Researcher: The surface this antibody Fv covers on its target, a TRASH domain-containing protein from the Parcubacteria group, consists of a short helix, a strand and the loops beside them.

The target's sequence is: MENKSKIKSLVKKLIKFGFSVKLKTSGQKDPVCGMQATDAITYTYKSQAYFFCSDHCREQFEKEPERYIPK

The starting Fv is: VH: EVQLVESGGGLVQPGGSLRLSCAASGFTFSEYGMNWVRQAPGKGLEWVGQILTEAKSYTTHYAESVKGRFTISRDDSKNSLYLQMNSLKTEDTAVYYCARDTQGTRPSIRYWGQGTTVTVSS VL: DIVMTQTPLSLSVTPGQPASISCKSSQSLVDSHGVNLLNWVLQKPGQSPQRLIYEVPYRSSGVPDRFSGSGSGTDFTLKISRVEAEDVGVYYCMQNYNLVTFGQGTKLEIK

Here is the predicted structure of the unmutated complex.
């Protein structure tokens, strides 16, 4: 059995692997334009992944993330 | 700021091997896909390939012209991208650039390094 | 394979005059979200390439507004409204619809 450090690494790897559970398969909305996002374009801000329909929307989010995050 | 610095270029004979490195800084390297792009002397830009993140199982894609001969790898603990070039041909003579992708799978090439020169000649 | 064709391959322009570069793809570059996956890259003499326009028509940060990209589907145009000496270099269109392919490049010179 792996020690706690190896278990933590495995869990982290599974999350980073982008294992897309079909249970959430409706996708996510692009926080900039409101359209259905794609898994092909992502950005992580304050440990939260966001998904986008275009590189343009992602770049707008990168410039001003708080503008597009509900308070 | 995003910085990408390539190294490892040099003179090599046809059939030889060479390994290029790219040192990344100014961003969380492990979160971004990376690309290699090359430019033969007096010629245009040619995409060589990409490697995705650990979250995407380090998936690689290659241009047909290098498939089977070149291998892209990365070491996230060292913020480094690598290009292993085997069975080199004279037409592989070029400046090789590393370039940053996105956190997703689309090769969106936004930032470019300074380039390192590979010369394949007898 | 997506073939990218640029015209002209060489362009000589008097300073202050406009310039126009065409890029045509062998297939549509519009994705399911209506995004044009066509980009423009400039390589100035002795320098690394730099992104000018991405997902036509968007300009990269810091790119002067005299540069504009237009077009959709298979036909795209880069325009420089008033060419300056610092604009010399080679302009490449680049598709990222399926992996990456560059056009042949258009060399812009000042005459």
């Amino acid at each position: 059995m792996e020690n706690k450090s190896k278990i933590k690494s495995l869990v982290k790897k599974l999350i980073k692997f982008g294992f897309s559970v079909k249970l959430k398969t409706s996708g996510q909305k692009d926080p900039v334009c409101g359209m259905q996002a794609t898994d092909a374009i992502t950005y992580t801000y304050k440990s939260q992944a966001y998904f986008f329909c275009s590189d343009h929307c992602r770049e707008q989010f990168e410039k001003e993330p708080e503008r597009y995050i509900p308070k | 700021e995003v910085q990408l610095v390539e190294s490892g270029g040099g003179l090599v004979q046809p059939g030889g091997s060479l390994r290029l490195s790219c040192a990344a800084s100014g961003f969380t390297f492990s979160e971004y896909g990376m690309n290699w792009v090359r430019q033969a002397p007096g010629k245009g830009l040619e995409w060589v390939g990409q490697i995705l993140t650990e979250a995407k199982s380090y998936t690689t894609h290659y241009a047909e012209s290098v498939k089977g001969r070149f291998t892209i790898s990365r070491d996230d603990s060292k913020n480094s991208l690598y290009l292993q070039m085997n069975s080199l041909k004279t037409e592989d003579t070029a400046v090789y650039y590393c370039a940053r992708d996105t956190q997703g799978t689309r090769p969106s090439i936004r930032y470019w390094g300074q380039g390192t020169t590979v010369t394949v000649s007898s | 394979d997506i073939v990218m064709t640029q015209t002209p391959l060489s362009l000589s322009v008097t300073p202050g005059q406009p310039a126009s570069i065409s890029c045509k793809s062998s297939q549509s570059l519009v994705d399911s979200h209506g995004v044009n996956l066509l980009n423009w890259v400039l390589q100035k003499p002795g320098q690394s390439p730099q992104r000018l326009i991405y997902e036509v028509p968007y300009r990269s940060s810091g790119v002067p507004d005299r540069f504009s990209g237009s077009g959709s589907g298979t036909d795209f145009t880069l325009k420089i409204s008033r060419v300056e000496a610092e604009d010399v270099g080679v302009y490449y269109c680049m598709q990222n619809y399926n992996l990456v392919t560059f056009g042949q490049g258009t060399k812009l010179e000042i005459k």

Numbering runs sequentially along each chain, with no antibody scheme. How do the two meet?

Modeller: Every structure and binding effect here is computed, not measured. Heavy CDR-H3 lies along target A40 to T44 and reaches the helix at D55, R58, E59 and E62. The light chain meets that helix at D55, H56 and E59, and the loops around target Q36 and C53.

Researcher: Is binding lost with heavy S57N?

Modeller: No, it's predicted to be preserved. Neither serine nor asparagine keeps a contact with the target from this CDR-H2 position. The starting design remains the parent, meaning the best design so far, on which each step is built and against which it is judged.

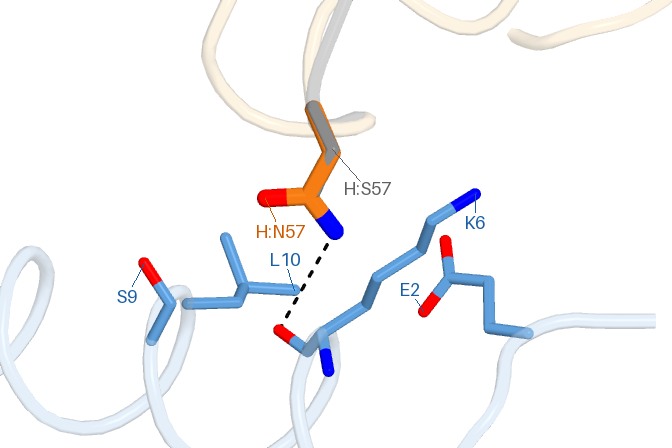
Heavy S57N, with the old side chain in gray, the new one in orange, and target E2, K6, S9 and L10 in blue. Dashes in these pictures mark polar contacts in a single prediction; a bond that most other predictions lack is treated as absent in the text.

Researcher: Explain what light E55L does to binding.

Modeller: It severely impairs predicted binding. In CDR-L2, light E55 rests against target S54 and D55 and hydrogen-bonds to the backbone of D55 and H56. With leucine, the complex can't be placed reliably. Those bonds, which a hydrocarbon side chain cannot make, probably outweigh the glutamate's repulsion from target D55.

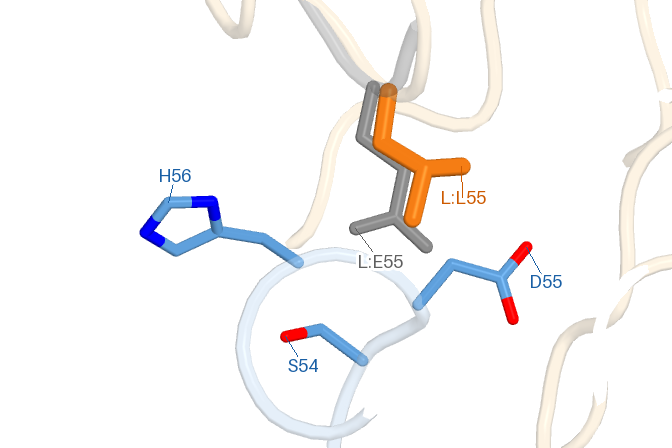
Light E55L beside target S54, D55 and H56.

Researcher: What happens to binding if we go with light Y58F?

Modeller: Nothing really; the prediction is roughly unchanged. Either ring lies against target H56, so the hydroxyl of this CDR-L2 tyrosine seems dispensable. The parent keeps tyrosine.

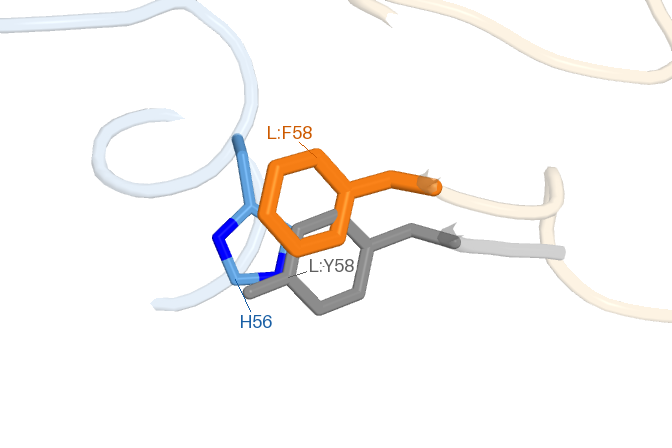
Light Y58F beside target H56.

Researcher: After heavy T102D and G104V together, does the Fv bind more or less avidly?

Modeller: Far less avidly, the prediction suggests. In the parent's CDR-H3, T102 leans on target R58, while G104 grazes target D39 to T42. The variant has no dependable pose. Aspartate adds charge near an acidic helix and valine may crowd the strand, but this step can't separate their effects.

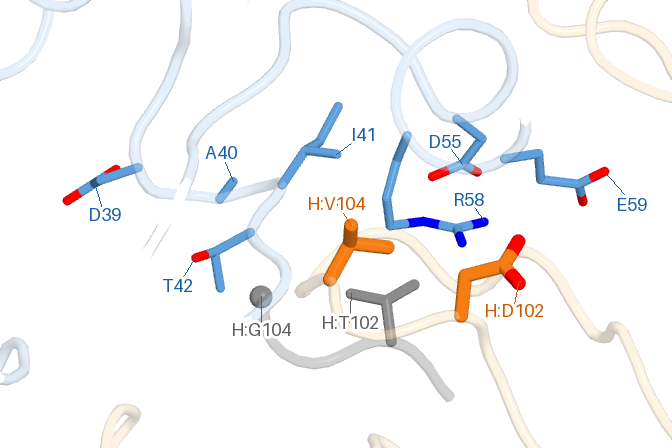
Heavy T102D and G104V with target D39 to T42, D55, R58 and E59.

Researcher: Would heavy A55E help or hurt the interaction?

Modeller: Neither, really, as modelled. This CDR-H2 position makes no lasting target contact before or after, so the new charge apparently has no partner. The parent stands.

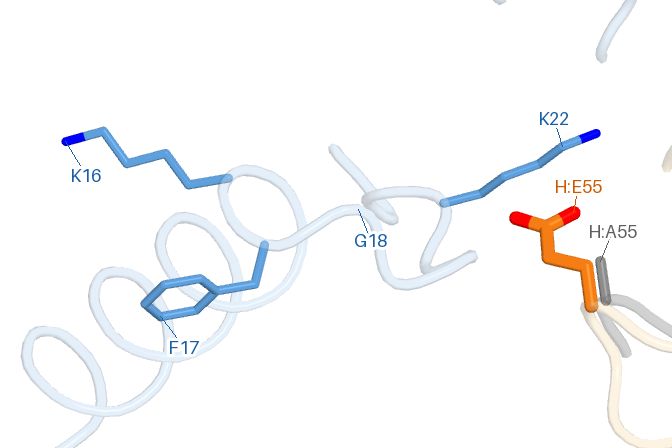
Heavy A55E with target K16, F17, G18 and K22.

Researcher: Is binding lost with light D31E?

Modeller: No, a gain is predicted, and this becomes the parent. The CDR-L1 aspartate only brushes target C53, and the longer glutamate holds no contact at all. Elsewhere, heavy R110 no longer sits close to the similarly charged target R58. That might ease repulsion, but the contacts at the edited position don't explain the gain.

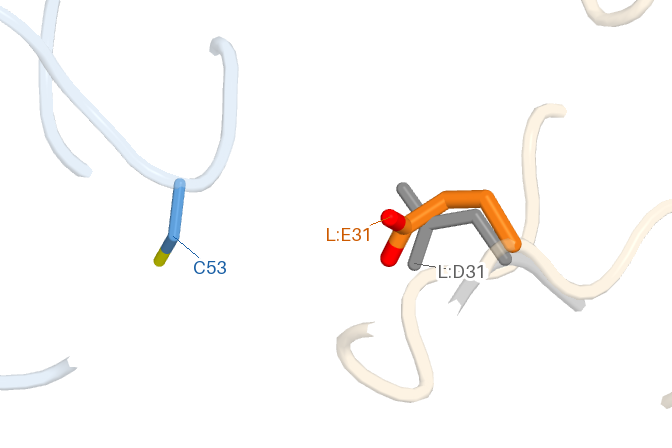
Light D31E with target C53.

Researcher: Explain what heavy T105R does to binding.

Modeller: It impairs binding in the prediction, so the parent stays. Both residues form a backbone-to-backbone hydrogen bond from CDR-H3 to target A40. Arginine adds packing against A40 and a salt bridge to target D39, which look favorable. Heavy R110 is again near target R58, a possible cost, though the contacts give no clear explanation.

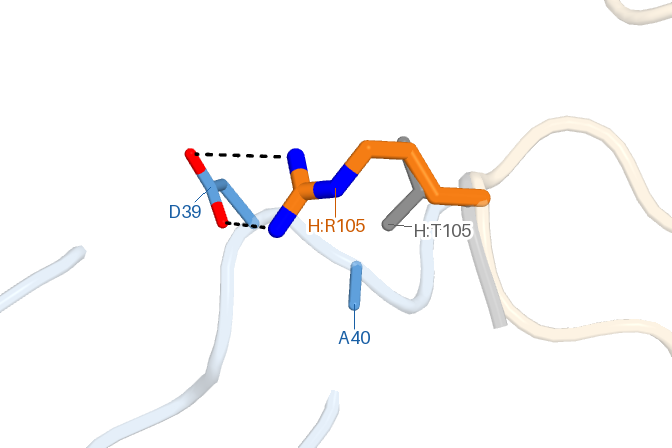
Heavy T105R beside target D39 and A40.

Researcher: What happens if we go with light Y54W?

Modeller: Predicted binding gets much weaker. This framework tyrosine nestles against target D55, H56 and E59, hydrogen-bonding to the last two. Tryptophan yields no trustworthy arrangement of the complex. It is bulkier and lacks the hydroxyl, so it probably can't reproduce that fit.

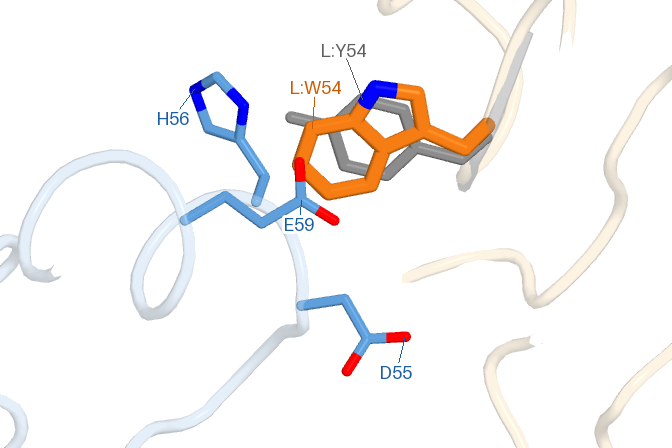
Light Y54W beside target D55, H56 and E59.

Researcher: After heavy T105A, is the target bound more or less avidly?

Modeller: Much less avidly, as computed. The backbone hydrogen bond to target A40 gives way to a glancing touch, and heavy R110 again approaches target R58. Alanine has the same backbone groups as threonine, so I infer that the side chain helps position the loop. Threonine and arginine both support that bond.

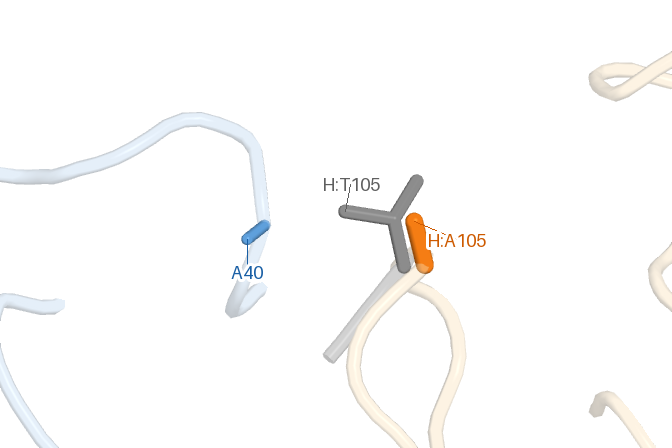
Heavy T105A with target A40.

Researcher: Would heavy T102D on its own help or hurt?

Modeller: Hurt, and the predicted loss is large. Threonine sits against target R58, whereas aspartate leaves the pose unresolved. Pairing an acid with that arginine sounds attractive, but target D55, E59 and E62 share the helix and may repel it. This edit could account for the earlier pair's loss, leaving heavy G104V's own effect unknown.

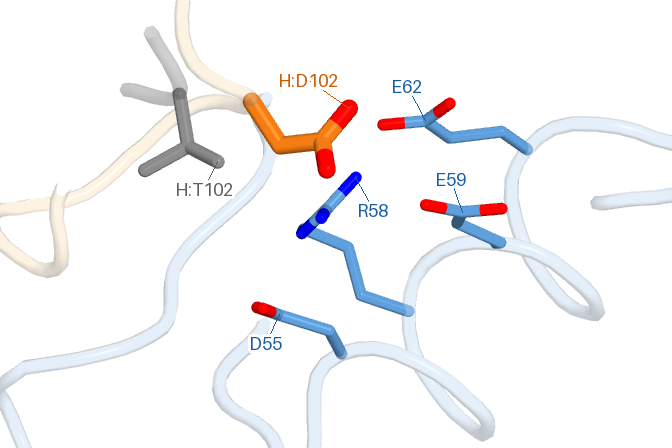
Heavy T102D with target D55, R58, E59 and E62.

Researcher: Is binding lost with light Y54R?

Modeller: Yes, predicted binding declines sharply, and no reliable pose emerges. A positive charge might seem suited to target D55 and E59, but it replaces the ring lying across them and the hydrogen bonds to H56 and E59. Since tryptophan also fares badly, the site seems to need tyrosine's particular shape and polarity.

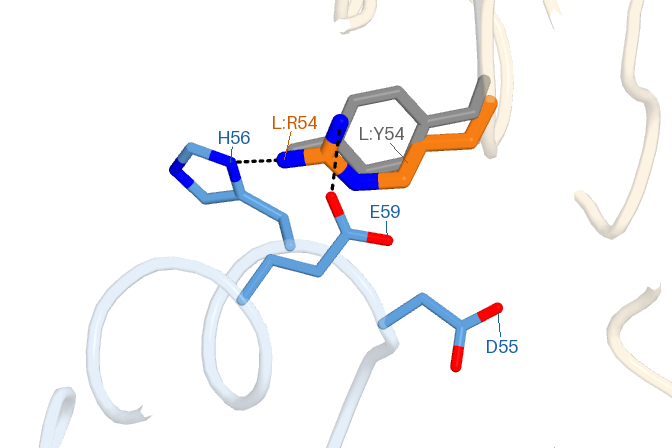
Light Y54R with target D55, H56 and E59.

Researcher: Explain what light H33P and N96R do together.

Modeller: They impair modelled binding, and neither is kept. In CDR-L1, H33 touches target M35 and C53 and hydrogen-bonds to the backbone of Q36; proline retains none of this. In CDR-L3, N96 only skims target D55, while arginine forms a salt bridge with it. The pose also moves. The bridge may not repay the lost contacts, but neither edit can be blamed alone.

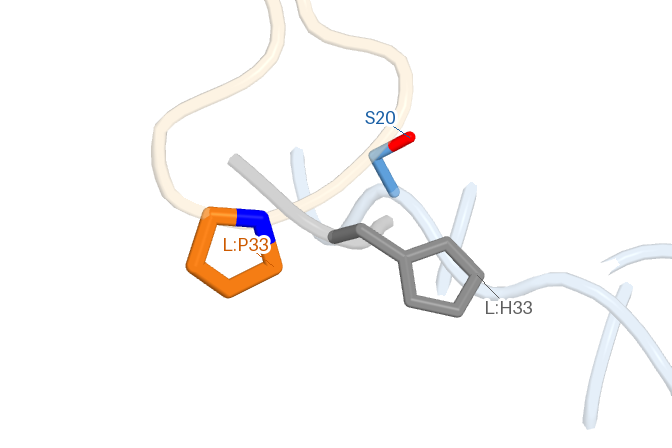
Light H33P, with the old binder overlaid on the new pose and target S20 drawn.

Researcher: What happens if we combine heavy Q103F with light Y58F?

Modeller: Binding is expected to get far weaker. In the parent, heavy Q103 lies against target T42 and Y43 and hydrogen-bonds to the backbone of T44, while light Y58 meets target H56. The variant can't be placed with confidence. Light Y58F was tolerated in the starting design, so suspicion falls on heavy Q103F, whose ring cannot replace the amide's bond to the strand.

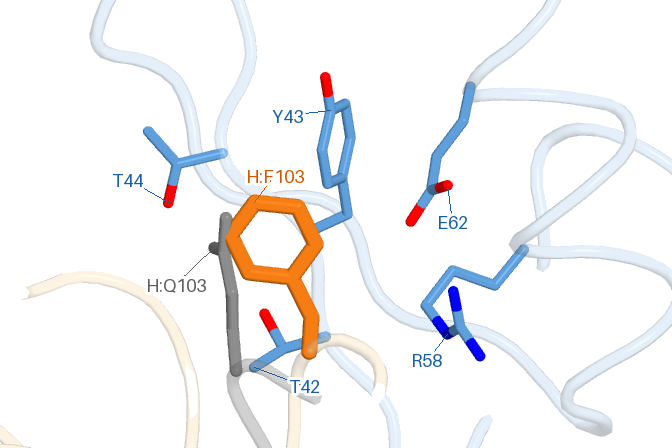
Heavy Q103F with target T42, Y43, T44, R58 and E62.

Researcher: After heavy K56N and T105R together, does the Fv bind more or less avidly?

Modeller: More avidly, by the prediction, and both edits enter the parent. Heavy R105 keeps threonine's backbone bond to target A40, adds packing against D39 and A40, and forms a salt bridge with D39. Heavy position 56, in CDR-H2, has no persistent contact as lysine or asparagine. T105R alone did worse on this same parent, so K56N matters in this pairing, although the contacts don't show why.

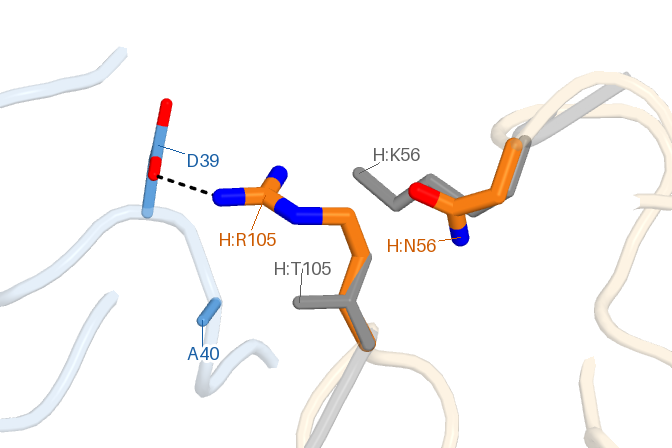
Heavy T105R and K56N with target D39 and A40.

Researcher: Would heavy P107I help or hurt the interaction?

Modeller: Help, according to the prediction, so it is carried forward. The CDR-H3 proline has no stable target contact, isoleucine just grazes target D55, and neighboring heavy S108 loses its hydrogen bond to D55. Those contacts don't explain the gain. Releasing proline's backbone constraint may let the loop settle differently.

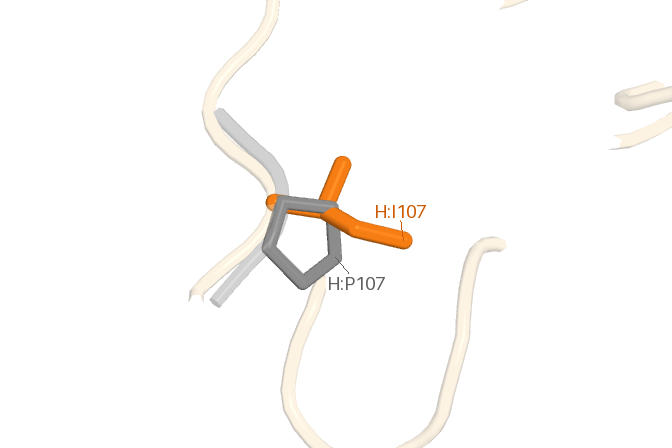
Heavy P107I, with no target residue near enough to be drawn.

Researcher: Which design comes out best overall?

Modeller: The one carrying light D31E with heavy K56N, T105R and P107I. It is predicted to bind far better than the start, and its interface is modelled with confidence.

Its sequence is: VH: EVQLVESGGGLVQPGGSLRLSCAASGFTFSEYGMNWVRQAPGKGLEWVGQILTEANSYTTHYAESVKGRFTISRDDSKNSLYLQMNSLKTEDTAVYYCARDTQGRRISIRYWGQGTTVTVSS VL: DIVMTQTPLSLSVTPGQPASISCKSSQSLVESHGVNLLNWVLQKPGQSPQRLIYEVPYRSSGVPDRFSGSGSGTDFTLKISRVEAEDVGVYYCMQNYNLVTFGQGTKLEIK

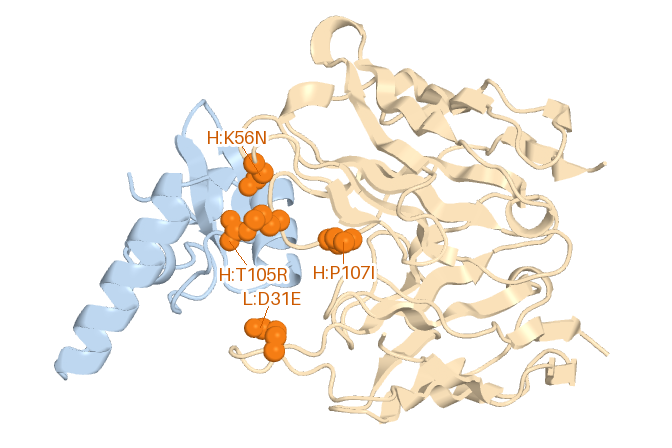
The whole final complex, with the target in pale blue, the binder in pale orange and the side chains that differ from the start as orange spheres.

Researcher: So what does this target want from a binder?

Modeller: At the helix, the predictions favor tyrosine at light 54 for packing and hydrogen bonds, glutamate at light 55 to engage the target backbone, and tyrosine or phenylalanine at light 58 against target H56. Heavy 102 suits a neutral threonine beside target R58. Light R51 and heavy R110, though never varied, supply salt bridges to target E59, with R110 also reaching E62.

Along the strand and loops, they favor glutamine at heavy 103, backbone bonds from heavy 105 and 106 to target A40, and probably histidine at light 33. Arginine at heavy 105 pairs with target D39, but comes out ahead only alongside heavy N56. Light E31 and heavy I107 are preferred despite little or no direct contact.

They argue against leucine at light 55, tryptophan or arginine at light 54, aspartate at heavy 102, alanine at heavy 105 and probably phenylalanine at heavy 103. They also warn against judging an edit by a new salt bridge alone.